Scientist: The target is a DsrE family protein from Geovibrionaceae: MTDQTIVVHLSSDDPYKAGKAIRFAKRSLDHAEQSVIYLSAQGVKVVQRSSGGFTIPGTETNSLDAIREFLKDGGQIYAGKDCLKIFQIQPTDIIAGCEQADPAITFKYLMAENTKMISW

The starting binder is a nanobody, numbered sequentially along its chain rather than by an antibody scheme: DVQLVESGGGSVQAGGSLRLSCAASGRTSSIFTAAWFRQAPGKEREFVVAIDLKFGGTSYADSVKGRFTISVDNAKDTVYLQMNSLKPEDTAVYYCAALATNEETGLVSLYWGLGTQVTVSS

Folding the sequences together gives this model.
């Protein structure tokens, strides 16, 4: 569609909010040059493998499977490094392909041209 | 909307200290991350430090680690940058930045202050 970057900021592990954010990020892969999920606060729990995930409301899809598919399809995911520490989530317990990031990454994206960020 | 006003800039000799302030006004409860950037003449604006206002996590540029410290006074809606052991290379206009969410739409906006000059002489 365009050279736009869509950044989905997810700060909650609530299944309705997280489920909507994941679905929006996946749909954005069809319409934007890049689709990125940035996880902060409780949102980092959404990529914790040992949690087993949740059924995304309105679907029969497991959230961790949706995340793996998003990454396989070229999506990018960043989990807040300090947030992971606060919740004692080890780097080995996050979905493979997710990167750790600090707060600076959000400014890097928003300062770039054609970037839109939406927060859940 | 959010407005950011920096203060505390000035001239200091190498090895000295300065403390910058960034006062926020408007819809300040919507701010979730704040940062300092700086821009020297003829150079691109560069990242200095960021802080997550919910969890307090920080990220410092390598060039300032150990010398600069960011802090927050929530009662005053103010972010501070304590700059110690200043070097001539730290000379720049320092800008406060903030990310805020529109709670009705979810859209995130980036706000900038007008900047404050820091000059470090040898």
């Amino acid at each position: 569609m365009t050279d736009q970057t869509i950044v989905v900021h997810l700060s909650s592990d609530d299944p309705y909010k997280a489920g909507k954010a994941i679905r929006f990020a996946k749909r954005s892969l069809d319409h934007a040059e890049q689709s990125v999920i940035y996880l902060s606060a409780q949102g980092v729990k959404v990529v914790q493998r040992s949690s087993g995930g949740f059924t995304i409301p309105g679907t029969e899809t497991n959230s961790l499977d949706a995340i793996r598919e998003f990454l396989k399809d070229g999506g990018q995911i960043y989990a807040g490094k300090d947030c992971l520490k606060i919740f004692q989530i080890q780097p080995t317990d996050i979905i493979a392909g997710c990167e750790q990031a600090d707060p600076a990454i959000t400014f890097k994206y928003l300062m770039a041209e054609n970037t839109k960020m939406i927060s859940w | 909307d959010v407005q950011l006003v920096e203060s505390g800039g000035g001239s200091v000799q190498a090895g000295g200290s300065l403390r910058l302030s960034c006062a926020a006004s408007g819809r300040t409860s919507s701010i979730f991350t704040a940062a300092w950037f700086r821009q020297a003449p003829g150079k691109e604006r560069e990242f200095v430090v960021a802080i997550d206002l919910k969890f307090g996590g920080t990220s410092y540029a390598d060039s300032v680690k150990g010398r600069f410290t960011i802090s927050v006074d929530n009662a005053k809606d103010t972010v501070y940058l304590q700059m110690n052991s200043l070097k001539p290379e730290d000379t720049a206009v320092y800008y406060c930045a903030a990310l805020a969410t529109n709670e009705e739409t979810g859209l995130v906006s980036l706000y900038w202050g007008l900047g404050t000059q820091v000059t470090v002489s040898s």

Where does it sit?

Colleague: The structures and the changes in binding all come from computational predictions, with nothing measured at the bench. The nanobody's framework and loops cover a target helix bearing Pro103, Ala104, Phe107, Leu110 and Met111. CDR3 runs along a target strand, making backbone hydrogen bonds with Met117 and Ser119. CDR2 reaches the target's Ala41, Cys83, Ile86 and Phe87, and CDR1 meets its His9. Each trial is compared with the parent, meaning the best design up to that point.

Scientist: The first trial is F32H/V108H. Binder Phe32 in CDR1 rests against target His9. Val108 in CDR3 lies against target Met117 and Ser119 and shares a backbone hydrogen bond with Met117. Is the pair predicted to weaken binding?

Colleague: Yes, severely, and the model cannot place the variant with confidence. Both changes put a polar ring where a hydrophobic side chain was, and valine also suits a strand-like backbone. Either loss could be responsible.

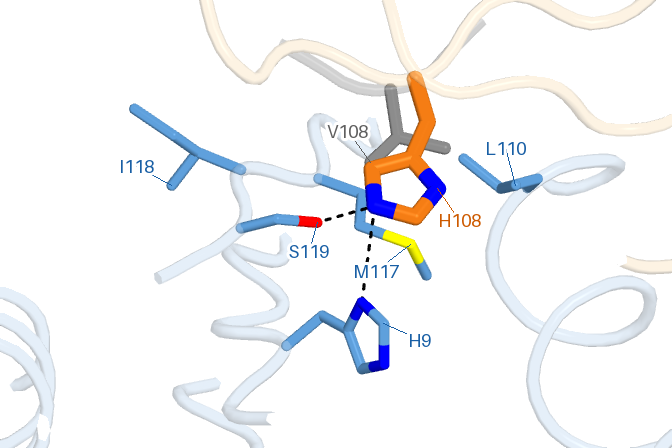
V108H near target His9, Leu110 and Met117 to Ser119, with the old side chain gray, the new one orange and target residues blue. Throughout, dashed lines are the polar contacts of just the one model drawn; the description keeps to bonds found in a majority of the models.

Scientist: Binder Asn102 in CDR3 has no steady contact with the target. Suppose someone swapped in N102L. Would the model call that an upgrade?

Colleague: No, a predicted downgrade. Leucine finds no lasting partner either, and the neighbouring binder Thr101 loses its contact with target Ser119. Asparagine may help shape the loop, which would let it matter without touching the target.

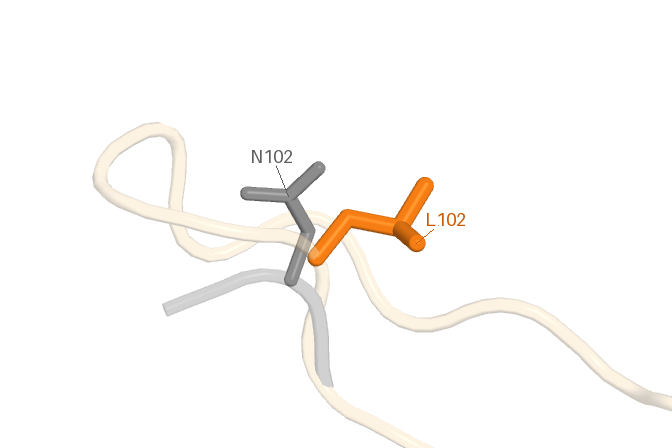
N102L, with no target residue close enough to be drawn.

Scientist: Next is F55D/V108K. Binder Phe55 in CDR2 nestles among target Ala41, Cys83, Ile86 and Phe87, and Val108 again lies along Met117 and Ser119. Is this variant expected to be a stronger binder?

Colleague: No, far weaker in the prediction, with no reliable binding pose. Charged groups are costly to strip of water, and these largely nonpolar surroundings probably offer little in return. Both Val108 replacements have fared badly, but each came with another change, so neither isolates that position.

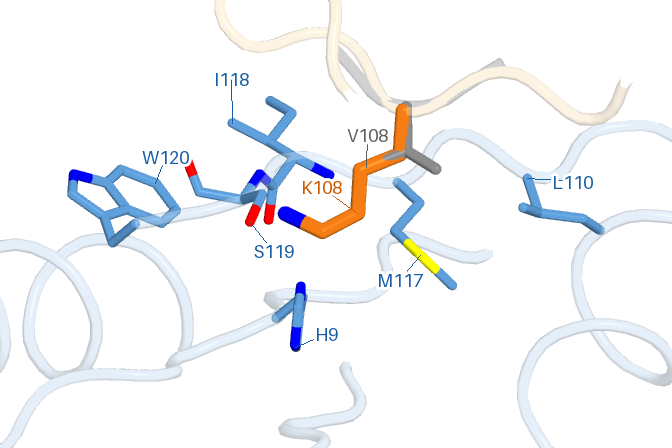
V108K, overlaid on the parent's pose, near target His9, Leu110 and Met117 to Trp120.

Scientist: In A50V/L110Y, binder Ala50 in CDR2 starts against target Pro103. The binder's Leu110, in CDR3, touches the target's Phe107, Leu110 and Met111. Do these changes make the modelled association less stable?

Colleague: Yes, much less stable. Val50 extends its reach to target Ala104 and Phe107, but Tyr110 keeps only target Leu110, and binder Thr101 loses Ser119. Tyrosine may fit poorly against the helix, or valine may crowd it. Extra contacts at one position do not guarantee a better interface.

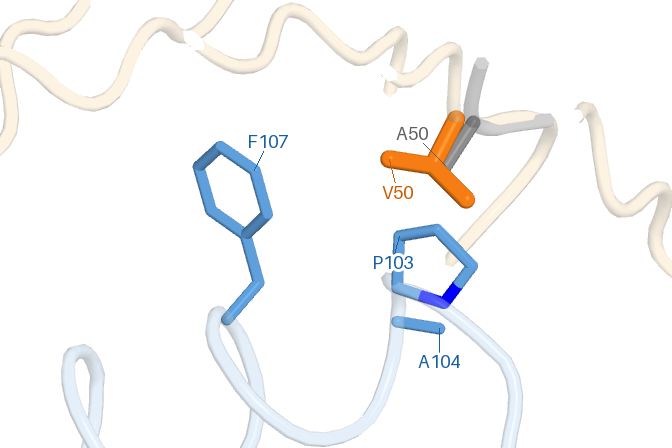
A50V beside target Pro103, Ala104 and Phe107.

Scientist: Binder Leu99 in CDR3 sits against target Thr106, Phe107 and Leu110. Were the binder to carry L99I, how would it fare relative to the parent?

Colleague: Likely better, by the prediction, so L99I is carried forward. Isoleucine touches the same residues, so the contacts alone don't explain the gain. It is just as hydrophobic but branches nearer the backbone, which might improve the fit or steady the loop.

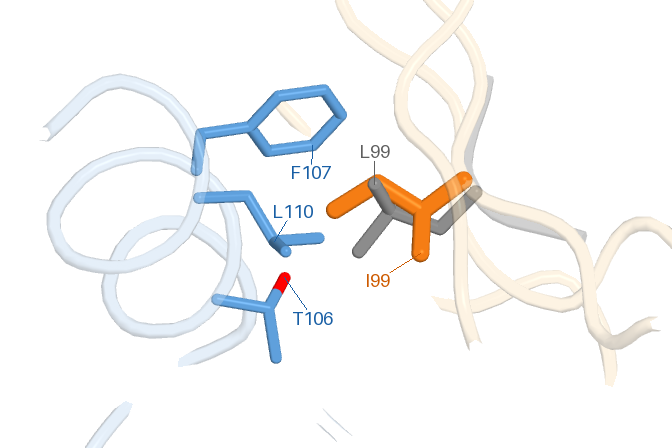
L99I beside target Thr106, Phe107 and Leu110.

Scientist: Now I51S/G57L, both in CDR2. Binder Ile51 only grazes target Pro103, and Gly57 brushes Asp82 and Pro103. Do these changes weaken the computed binding?

Colleague: Yes, drastically, and no trustworthy pose emerges. Position 51 usually points into a nanobody's core, so serine may undermine the loop's support. Leucine at 57 could also be awkward, but the two effects can't be separated.

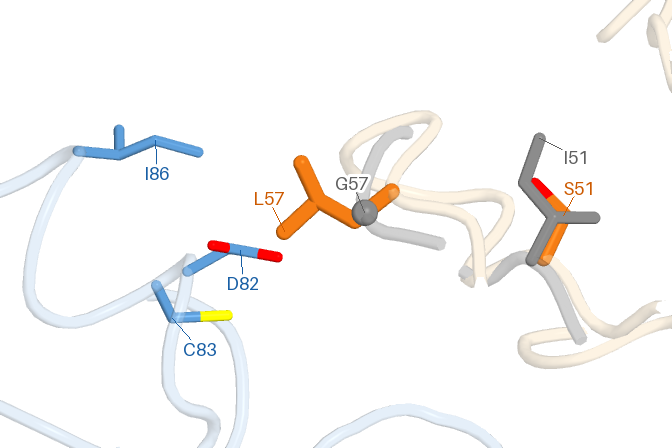
G57L and I51S near target Asp82, Cys83 and Ile86.

Scientist: Suppose someone swapped in G57P alone, at that same glycine by target Asp82 and Pro103. Would that be an upgrade for predicted binding?

Colleague: No, a downgrade. Pro57 settles against Asp82, but the faint contact with Pro103 goes. Proline restricts the backbone far more than glycine does, and with the parent's other residues around it, the loop may sit less well.

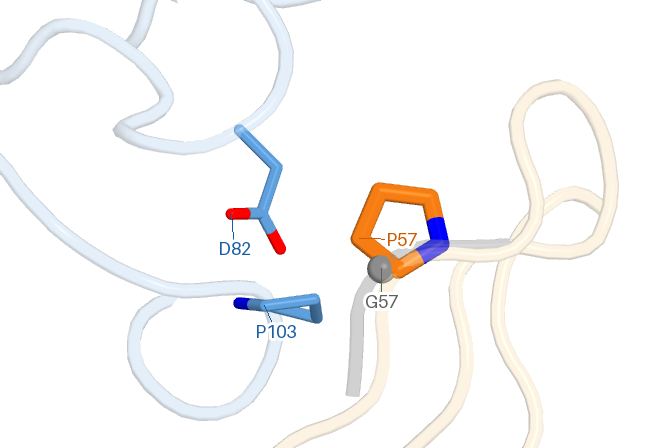
G57P beside target Asp82 and Pro103.

Scientist: F32Y/I51V changes the binder ring against target His9 and the isoleucine that skims Pro103. Is that variant modelled as a stronger binder?

Colleague: No, as a weaker one. Tyr32 still meets His9 and Val51 still skims Pro103, but binder Phe55 loses target Phe87. A smaller residue at 51 might let CDR2 shift, though the added hydroxyl at 32 could equally be the cause.

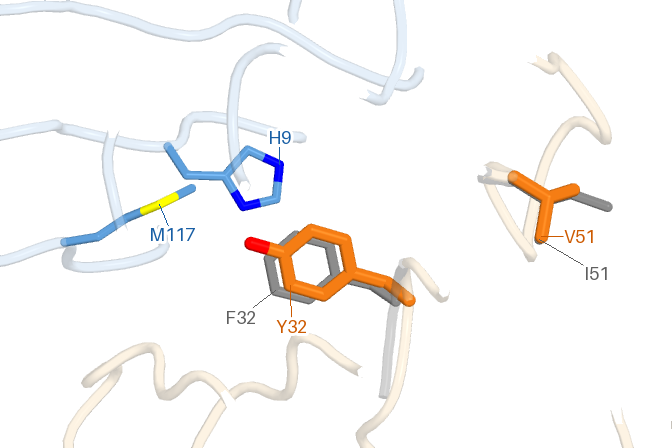
F32Y and I51V, with target His9 and Met117.

Scientist: Take D52E/G57P in CDR2. Binder Asp52 has only slight contact with target Cys83 and Pro103, as Gly57 does with Asp82 and Pro103. Does the pair make the predicted association less stable?

Colleague: No, it becomes more stable, and both changes join L99I in the parent. Glu52 hydrogen-bonds to target Tyr38 and rests against it and Pro103, while Pro57 touches Asp82 and Pro103. Binder Lys54 gains a hydrogen bond to target Gln42, and Phe55 trades Cys83 for Gln42.

G57P alone did worse on the same parent, so D52E makes the difference here, probably because its extra methylene brings the carboxylate within reach of Tyr38. Whether it would help without the proline is untested.

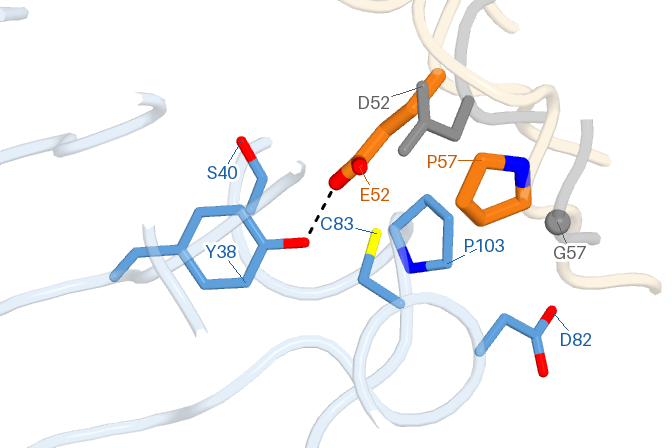
D52E and G57P among target Tyr38, Ser40, Asp82, Cys83 and Pro103.

Scientist: Binder Leu107 in CDR3 makes only glancing contact with target Met117 and Ile118. Were the binder to carry L107F, how would it compare with the parent?

Colleague: Likely on par in the model, so leucine stays. Phenylalanine makes the same light contacts. There seems to be room for the ring but no pocket to reward it.

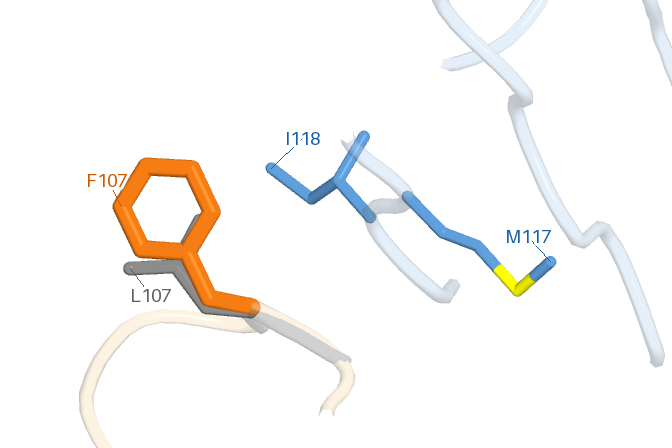
L107F beside target Met117 and Ile118.

Scientist: Then comes T33S/G106H. Binder Thr33 in CDR1 touches target Phe107, and Gly106 in CDR3 makes a backbone hydrogen bond with target Ser119. Is this pair expected to weaken binding?

Colleague: No, it strengthens the predicted binding, and both changes are kept. Ser33 still touches Phe107. His106 preserves the backbone bond, adds a side-chain hydrogen bond to Ser119's backbone, and leans on target Trp120. Covering surface that glycine cannot reach is a plausible benefit, but the serine may contribute too.

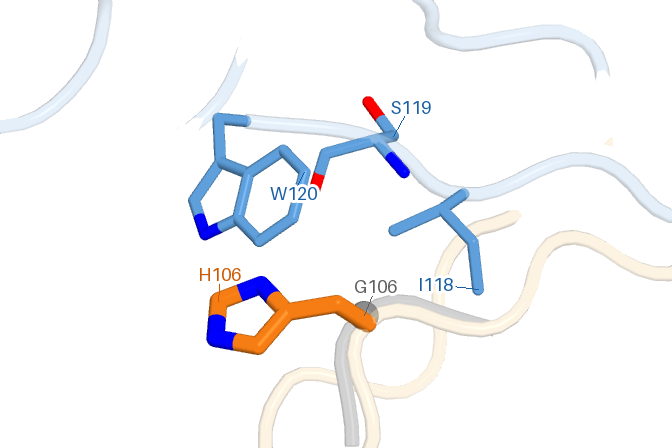
G106H beside target Ile118, Ser119 and Trp120.

Scientist: Binder Lys54 in CDR2 now lies against target Ala41. Suppose someone swapped in K54I. Would the prediction show an upgrade?

Colleague: No, more of a wash, and lysine stays. Isoleucine touches Ala41 too, which suggests that a stretch of hydrocarbon is enough there and the positive charge adds little.

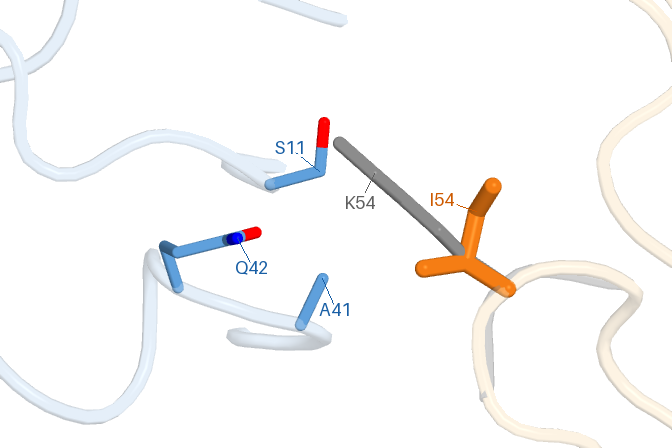
K54I near target Ser11, Ala41 and Gln42.

Scientist: Binder His106 has its backbone and side-chain bonds to target Ser119 and its contact with Trp120. Is the H106L variant predicted to be a stronger binder?

Colleague: No, it is expected to bind about as well, so histidine remains. Leucine keeps the backbone bond and lies against target Ile118 and Trp120. Histidine's side-chain bond therefore looks dispensable, perhaps because nonpolar contact makes up for it.

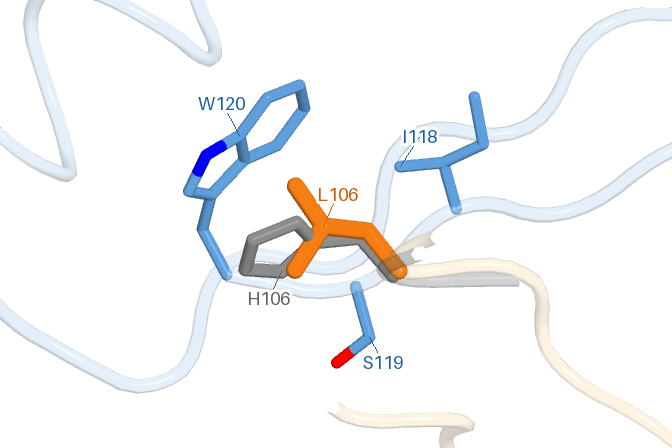
H106L beside target Ile118, Ser119 and Trp120.

Scientist: Binder Glu52 hydrogen-bonds to target Tyr38 and touches Pro103. Does E52R make the computed association less stable?

Colleague: Yes, far less stable. Arginine bonds to target Ser40 instead, giving up Tyr38 and Pro103. Its binder neighbours lose contacts as well: Lys54 with Ala41, Phe55 with Gln42, and Pro57 with Pro103. The longer, oppositely charged side chain seems to displace CDR2, whereas glutamate appears to fit the gap.

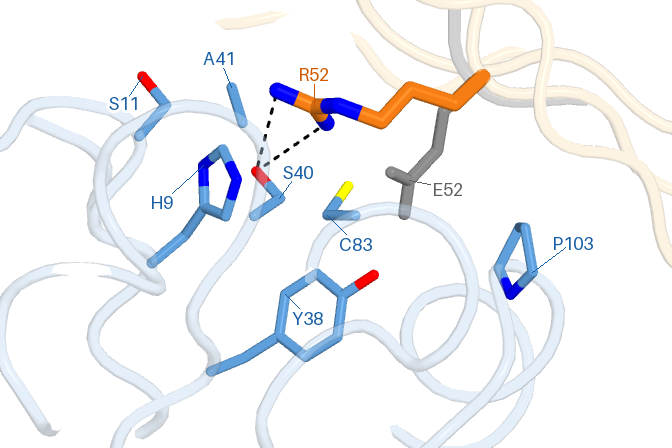
E52R among target His9, Ser11, Tyr38, Ser40, Ala41, Cys83 and Pro103.

Scientist: Binder Pro57 rests on target Asp82 and Pro103. Were the binder to carry P57V, how would it fare against the parent?

Colleague: Likely on par, going by the prediction, and proline is retained. Valine keeps both partners, and binder Ser59 picks up a contact with Pro103. With Glu52 present, a compact nonpolar side chain seems sufficient, without proline's ring.

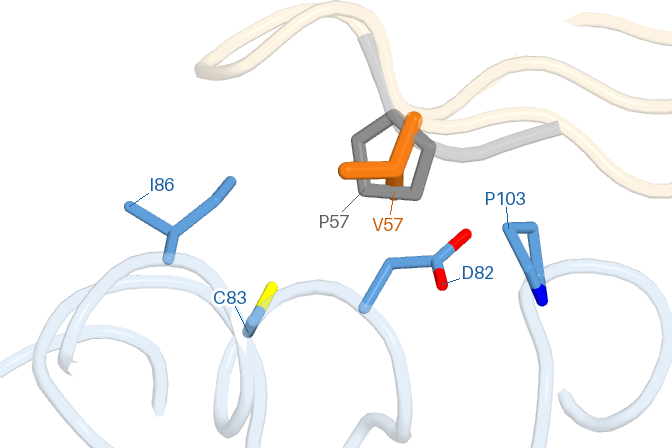
P57V near target Asp82, Cys83, Ile86 and Pro103.

Scientist: Which design comes out best overall?

Colleague: The one carrying T33S/D52E/G57P/L99I/G106H. It is predicted to bind far better than the starting design, with a confidently modelled interface.

Its sequence is: DVQLVESGGGSVQAGGSLRLSCAASGRTSSIFSAAWFRQAPGKEREFVVAIELKFGPTSYADSVKGRFTISVDNAKDTVYLQMNSLKPEDTAVYYCAAIATNEETHLVSLYWGLGTQVTVSS

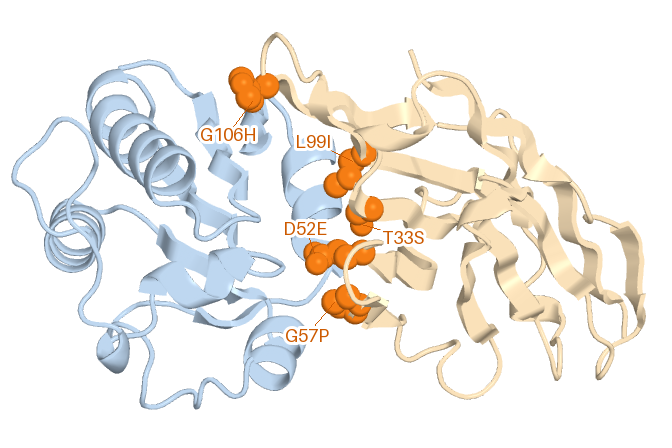
The whole final complex, with the target pale blue, the binder pale orange and side chains that differ from the start as orange spheres.

Scientist: So what does this target want from a binder?

Colleague: The predictions favor a mostly nonpolar face over the target helix around Phe107. The binder supplies it with small residues at 33, 35, 50 and 97, aromatics at 37, 47 and 112, Leu110, and isoleucine in preference to leucine at 99.

Along the target strand, they favor CDR3 backbone bonds to Met117 and Ser119, with valine at binder position 108 and either histidine or leucine at 106 against target Trp120. In CDR2, they favor Glu52 reaching target Tyr38, accompanied by proline or valine at 57, and Phe55 against target Ile86 and Phe87. Binder positions 54 and 107 each tolerate the substitution tried.

They argue against arginine at binder position 52, leucine at 102, and proline at 57 while 52 is still aspartate. Polar or charged replacements at 32, 55 and 108, smaller residues at 51, and extra bulk at 50 and 110 also look best avoided, though that evidence comes only from paired changes.